# Side-chain changes in a minibinder against Bilophila IF-2

The target was translation initiation factor IF-2 from Bilophila, possibly a single domain of it: MSQEHLKEAEKALAQVEAHVETLTPQTEARHTAERIRDNLSACIAMGKCNPKAAEILLPNVLHAAHDYLAALGKK

The starting design was a 76-residue minibinder: PREEVQKLVDAAFEIVIEVQTIPDPETRLRKAQRLREDLDIVRELADPGDPEIQRRIDFIDFQIKVAIRKAREELN

The predicted pose of the binder on its target:
């Protein structure tokens, strides 16, 4: 996994983490954000030990995270 | 048996990676749908109070749903 993709994933993770902190615990909105956070974290960690798998799996996670963050910016 | 559920989750993880490499969208759809059915059984066996196993299952489930969506879009 390239260093640029890893940096992009870490940037998205930081944005999602910050947003999770603004959401009320045990709400559907928070659960949705937490799933995106957890998926980004898993792929970033995976990129260090299994970069071939991460290259297949991370684009899906990044796309979902970017869509989520874009939707938040339109509100 | 937690160890046996972990082995099933490991297998499902490898399969969801392999499925996403299949070039034929009809084959990819069929295999992704089969894996989703298998993962539902694995979730029934898994301890709902084990957050690590549940997180792993949720990640695989997410990847399966993406694979199904992409395959259906290619078939339309």
């Amino acid at each position: 996994m390239s260093q640029e993709h890893l940096k992009e994933a870490e940037k998205a993770l930081a944005q999602v983490e910050a947003h999770v902190e603004t959401l009320t615990p045990q709400t559907e909105a928070r659960h949705t954000a937490e799933r995106i956070r957890d998926n980004l974290s898993a792929c970033i960690a995976m990129g260090k030990c299994n970069p071939k798998a991460a290259e297949i799996l991370l684009p899906n996670v990044l796309h979902a995270a970017h869509d989520y963050l874009a939707a938040l910016g339109k509100k | 048996p937690r160890e046996e559920v972990q082995k099933l989750v490991d297998a499902a993880f490898e399969i969801v990676i392999e499925v996403q490499t299949i070039p034929d969208p009809e084959t990819r759809l069929r295999k992704a749908q089969r894996l989703r059915e298998d993962l539902d059984i694995v979730r029934e066996l898994a301890d709902p109070g084990d957050p690590e196993i549940q997180r792993r299952i949720d990640f695989i489930d997410f990847q399966i749903k993406v694979a199904i969506r992409k395959a259906r879009e290619e078939l339309n």

The site was mostly helical. One stretch of the target contributed D38, N39, A42, C43 and M46, and another contributed A53, I56, L57, N60, V61 and A64, with N50 in a loop between them. The binder faced it with F13, I17 and Q20 on helix 1, and with R55, F59, F62, Q63, V66 and K70 on helix 3.

All structures and outcomes described here were computed predictions, not experimental measurements. Each design was made from, and compared with, the best one up to that point, called the baseline.

## 1. I17V

Binder I17, on helix 1, rested against target L57. Predicted binding after I17V was stronger, and this design became the baseline. The valine touched target A53, I56 and L57, while binder T21 reached target I56 and binder F59 reached target A42. Losing one methyl group may have let the helices settle closer together.

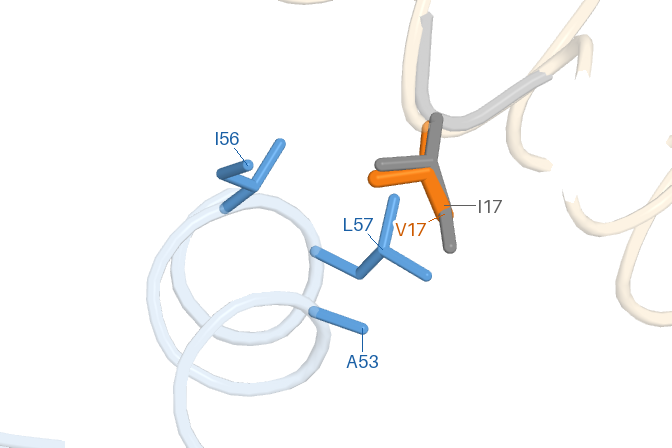
I17V, with the old side chain in gray, the new one in orange, and target A53, I56 and L57 in blue. These views use one predicted model apiece and draw its polar contacts as dashes; the text goes by what most predictions agree on, which may be fewer bonds.

## 2. F59W/V66H

On binder helix 3, F59 lay among target N39, A42, C43, M46 and L57, and V66 touched target N60. The variant's modelled grip was far looser than before, and no reliable bound structure emerged. The bulkier indole or the more polar histidine could have been responsible, but their effects were not separated.

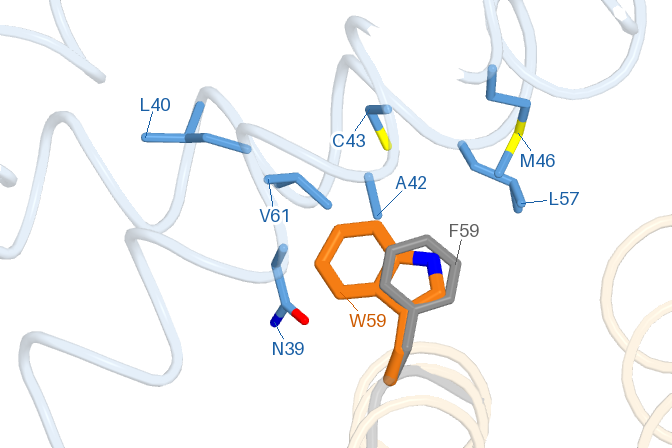
F59W laid onto the earlier design's pose, with target N39, L40, A42, C43, M46, L57 and V61.

## 3. V19I/Q63R

Binder V19, on helix 1, had no consistent target contact. Binder Q63, on helix 3, lay against target L57 and hydrogen-bonded to its backbone and to target N60. With V19I/Q63R, the binder was predicted to bind far more loosely, and its placement was uncertain. A long, charged arginine probably could not reproduce glutamine's bonding geometry, though V19I may have contributed.

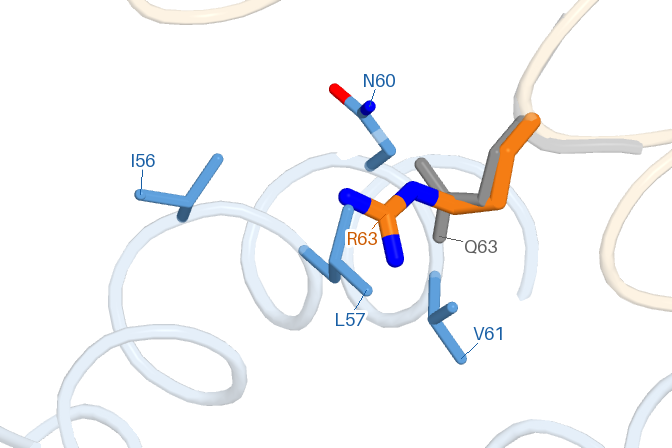
Q63R laid onto the earlier design's pose, with target I56, L57, N60 and V61.

## 4. F62W

Binder F62, on helix 3, covered target N60, V61 and A64. Computed binding after F62W was much weaker. Tryptophan touched the same residues, so the contacts did not explain the loss. Its larger ring may have fitted this helical surface less comfortably.

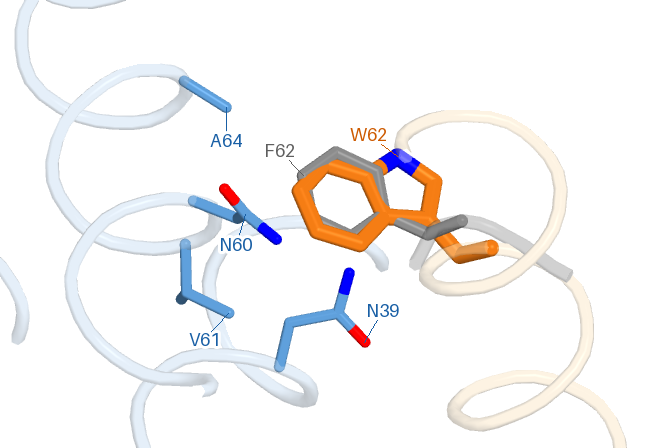
F62W beside target N39, N60, V61 and A64.

## 5. R55N/Q63Y

Binder R55, on helix 3, only grazed target D38 and A42, whereas binder Q63 hydrogen-bonded to target L57 and N60. This variant's predicted grip was far looser than the baseline's, with no dependable pose. A rigid tyrosine ring seemed a poor substitute for the bonding amide, although the loss could not be assigned to either change alone.

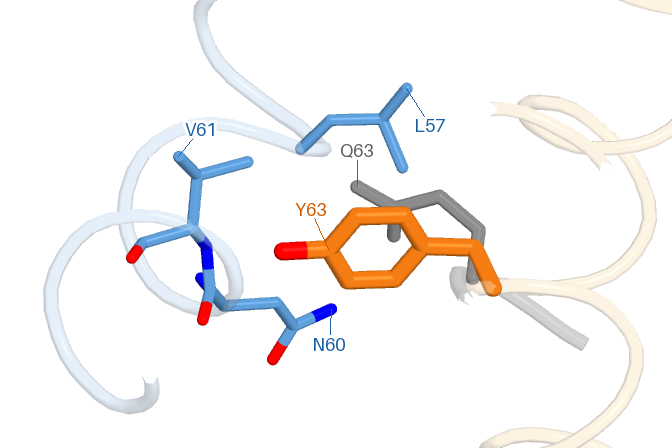
Q63Y beside target L57, N60 and V61.

## 6. V17Y

Binder V17 sat against target A53, I56 and L57. With V17Y, the binder was expected to hold the target much more loosely. Tyrosine kept those neighbours, but binder Q20 lost contact with target I56. Since valine had also outperformed isoleucine, this hydrophobic patch appeared to suit a small side chain.

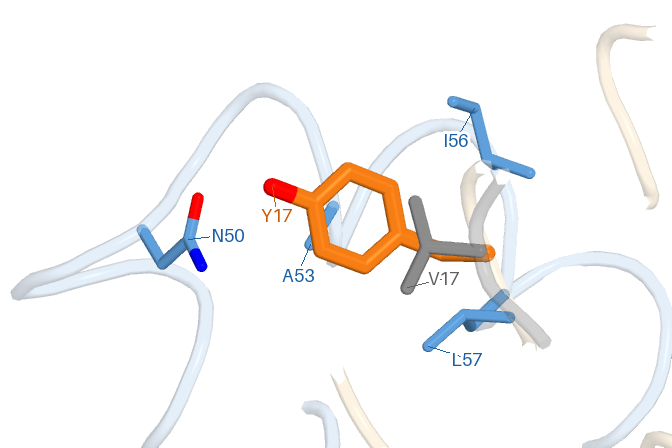
V17Y beside target N50, A53, I56 and L57.

## 7. F62I

The ring of binder F62 lay over target N60, V61 and A64. Predicted binding after F62I was far weaker, and the binder could not be placed with confidence. Isoleucine is hydrophobic but branched and shorter, which suggested that shape mattered here as well as nonpolar character.

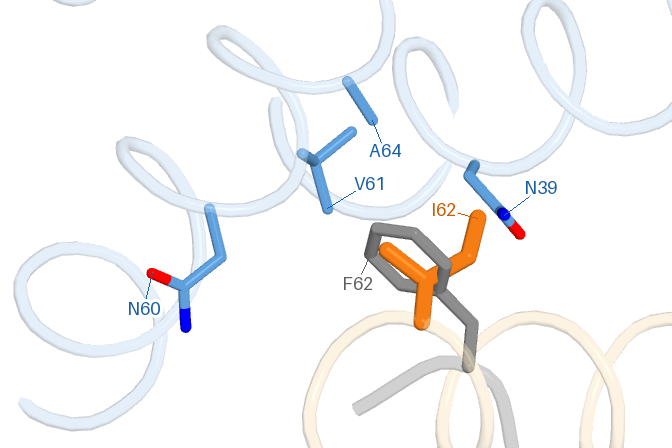
F62I beside target N39, N60, V61 and A64.

## 8. R55L/F59Y

Binder R55 skimmed target D38 and A42, and binder F59 occupied the patch around target C43, M46 and L57. The variant's computed grip was much looser than before, and no trustworthy pose was found. Burying tyrosine's hydroxyl among largely nonpolar neighbours may have been costly, but removal of the arginine's charge could also have mattered.

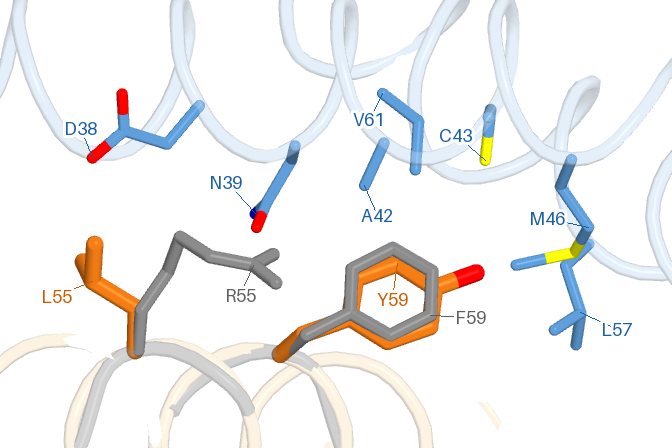
F59Y and R55L laid onto the earlier design's pose, with target D38, N39, A42, C43, M46, L57 and V61.

## 9. V66L

Binder V66, on helix 3, leaned on target N60. With V66L, the binder was predicted to bind far more loosely, and the bound arrangement was unresolved. Leucine is also nonpolar but reaches farther, so it may have crowded target N60, a hydrogen-bond partner of binder Q20, Q63 and K70.

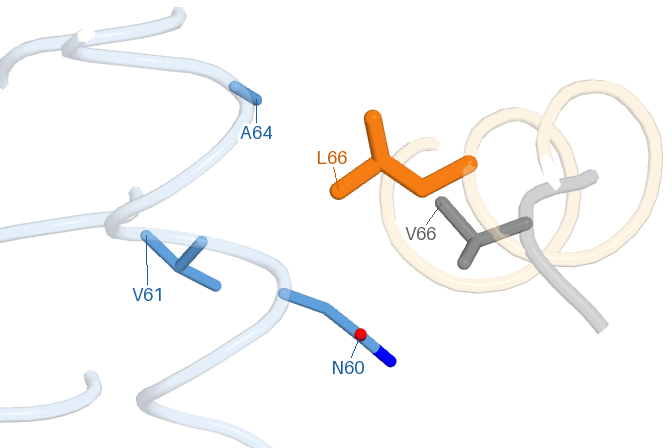
V66L beside target N60, V61 and A64.

## 10. Q63I/K70R

Binder Q63 and K70, both on helix 3, hydrogen-bonded to target N60, and Q63 also bonded to the backbone of target L57. Modelled binding after Q63I/K70R was far weaker.

The isoleucine only brushed target L57, N60 and V61. The arginine kept the bond to N60 and touched target H63. Binder R69 gained a salt bridge to target D67, and binder F62 traded target N60 for N39, while binder V17 and F59 lost target A53 and C43, respectively. The new contacts apparently could not make up for glutamine's lost hydrogen bonds, though neither change was tested alone.

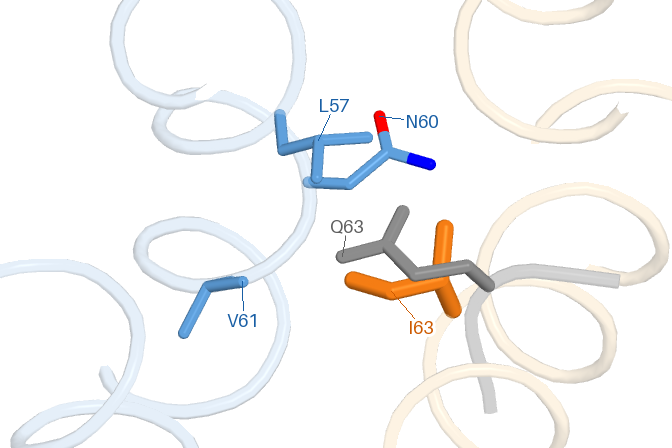
Q63I beside target L57, N60 and V61.

## 11. F62A

Binder F62 spanned target N60, V61 and A64. The F62A variant's predicted grip was far looser than before, and it had no well-defined pose. Alanine's lone methyl group probably left bare the surface that the ring had covered.

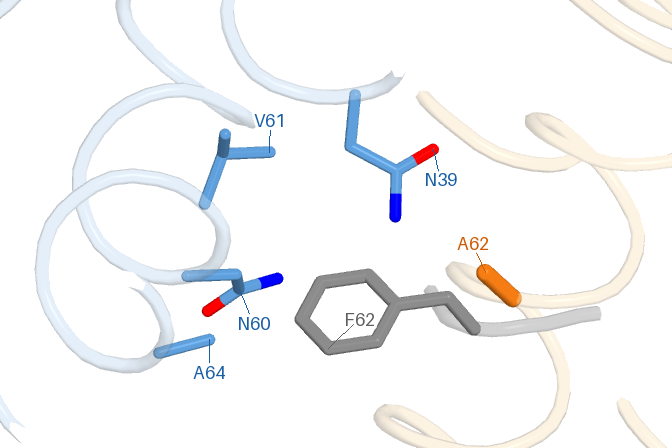
F62A beside target N39, N60, V61 and A64.

## 12. A11R/R36Q

Neither binder A11, on helix 1, nor binder R36, on helix 2, made lasting contact with the target. With A11R/R36Q, the binder was predicted to bind more tightly, and both changes joined I17V in the baseline. The new residues made no lasting contact either, so the interface did not explain the gain. An effect on the binder's own stability or surface charge was possible.

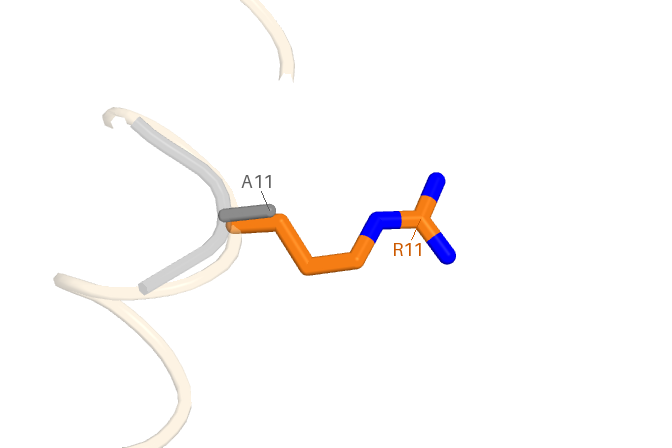
A11R, with no target residue near enough to be drawn.

## 13. Q20F

Binder Q20, on helix 1, touched target I56 and L57 and hydrogen-bonded to target N60. Computed binding after Q20F was about the same, and the baseline kept glutamine. The ring met the same residues without the hydrogen bond. Binder V17 and T21 lost target I56, while binder R55 settled against target D38. New packing may have roughly offset these losses.

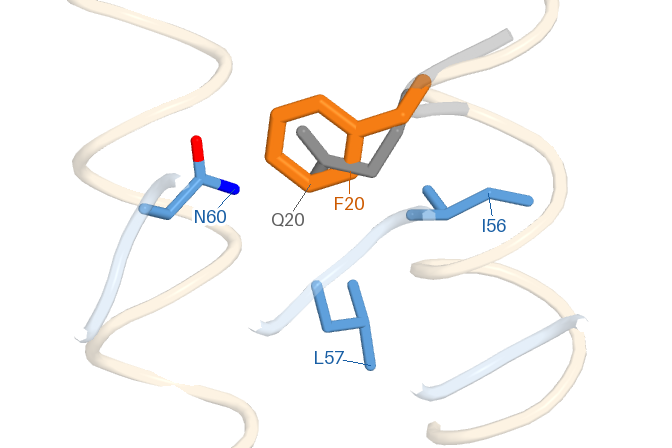
Q20F beside target I56, L57 and N60.

## 14. F62S

In the baseline, binder F62 still rested on target N60, V61 and A64. The F62S variant's modelled grip was much looser. Serine merely grazed target N39, and although binder F59 gained target V61, binder Q63 lost its bond to the backbone of target L57. The ring may therefore have helped to position its neighbour as well as covering the target.

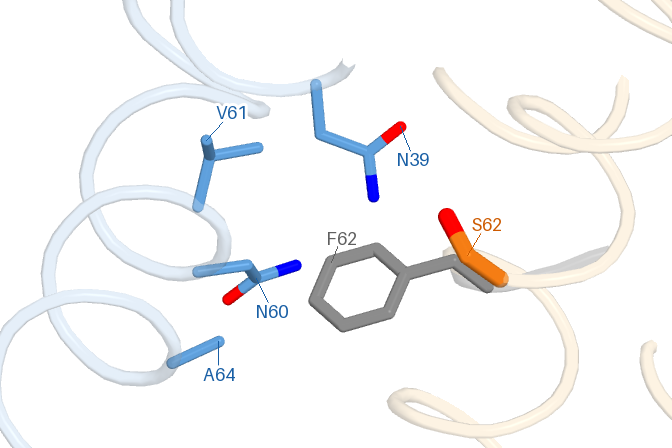
F62S beside target N39, N60, V61 and A64.

## 15. F59T

Binder F59 contacted target N39, A42, C43, M46 and L57. With F59T, the binder was expected to bind far more loosely, and no convincing pose remained. Small, polar threonine was probably unable to bridge the two helical stretches of the site as the phenyl ring had.

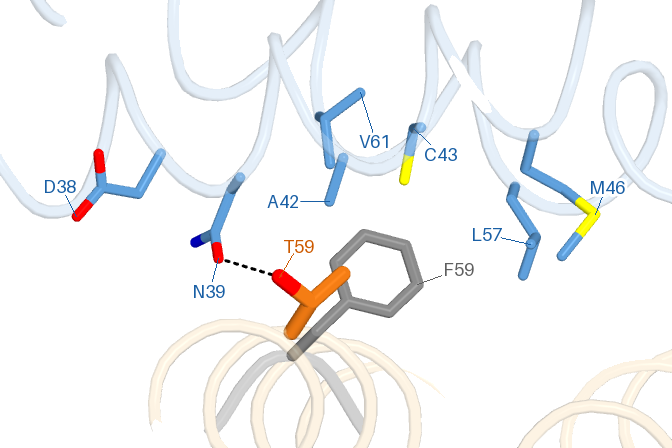
F59T beside target D38, N39, A42, C43, M46, L57 and V61.

## 16. F13V/F62Y

Binder F13, on helix 1, touched target M46, A53 and L57, and binder F62 touched target N60, V61 and A64. Predicted binding after F13V/F62Y was weaker.

The valine retained only target M46. The tyrosine met target N39, N60 and V61 and hydrogen-bonded to the N60 backbone, but no longer covered A64. Binder V16, F59 and Q63 gained packing against target L57, V61 and N60, respectively, and binder T21 lost target I56. From this design alone, either the lost ring or the added hydroxyl could have been the cause.

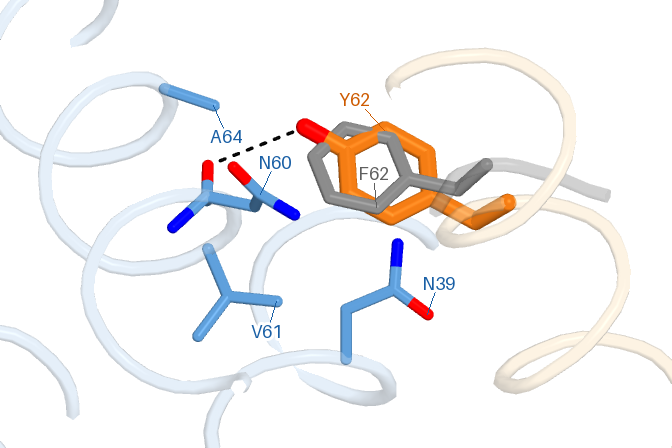
F62Y beside target N39, N60, V61 and A64.

## 17. F13V

Binder F13, which lay against target M46, A53 and L57, was changed on its own. The variant's computed grip was about as tight as before, and the baseline kept phenylalanine. Valine hardly reached target M46, and binder T21 lost target I56. However, binder V16, R55 and F62 picked up target L57, D38 and N39, respectively, perhaps in compensation. This pointed to F62Y as the likelier liability in design 16.

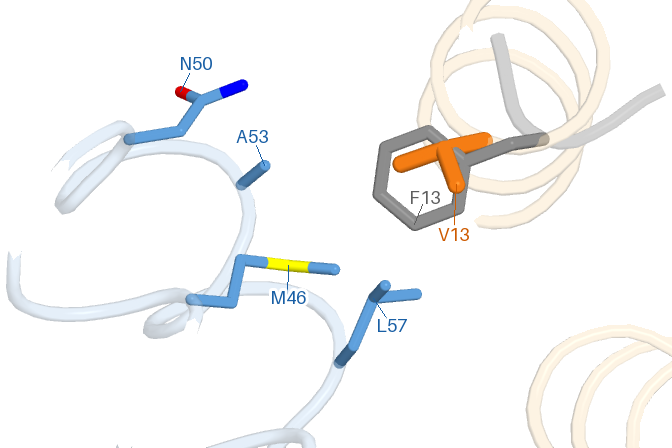
F13V beside target M46, N50, A53 and L57.

## 18. Q20Y

Binder Q20 lay along target I56 and L57, with a hydrogen bond to target N60. With Q20Y, the binder was predicted to bind more loosely. Tyrosine touched these residues and kept a bond to N60. As with Q20F, binder V17 and T21 lost target I56 and binder R55 gained target D38. The contacts did not show why tyrosine fared worse than phenylalanine, though its hydroxyl may have been awkward to accommodate.

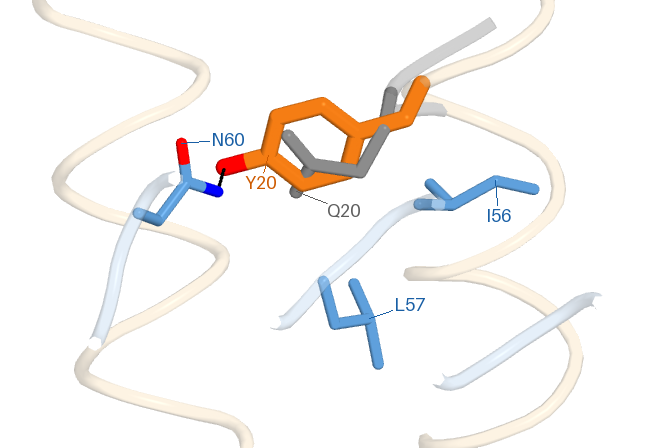
Q20Y beside target I56, L57 and N60.

## The final design and what the target favored

The best design overall carried A11R/I17V/R36Q and was predicted to bind far better than the start: PREEVQKLVDRAFEIVVEVQTIPDPETRLRKAQRLQEDLDIVRELADPGDPEIQRRIDFIDFQIKVAIRKAREELN

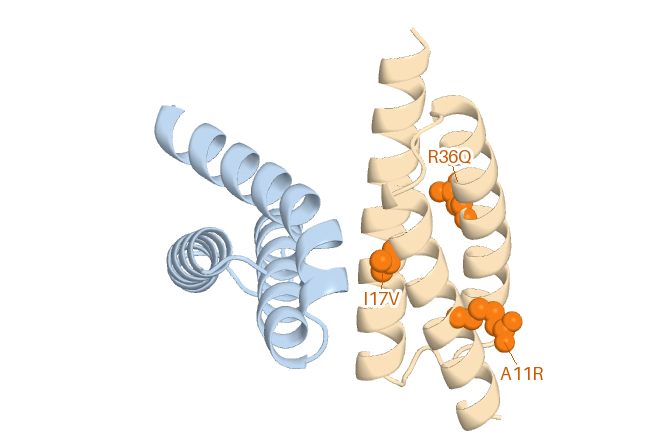
The whole final complex, with the target in pale blue, the binder in pale orange, and side chains that differ from the start as orange spheres.

The predictions favored hydrophobic packing around target M46 and L57, combined with hydrogen bonds to target N60. On binder helix 3, they favored phenylalanine at 59, bridging the site's helical stretches, and at 62, covering target N60, V61 and A64. Smaller side chains fared badly at both positions, as did tryptophan at 62. Every paired change that enlarged either ring or added a hydroxyl also lost ground.

Glutamine was preferred at binder position 63, where its amide could bond to both the target L57 backbone and N60, although its replacements were only tested alongside other changes. Compact V66 and hydrogen-bonding K70 completed this face of the binder, and longer side chains at 66 looked best avoided.

On binder helix 1, the predictions favored a small hydrophobic valine at 17 over bulkier residues, with T21 lending a contact to target I56. Binder position 13 tolerated valine, and position 20 accepted glutamine or phenylalanine more readily than tyrosine. Away from the interface, binder R11 and Q36 were favored as a pair, for reasons the contacts did not reveal.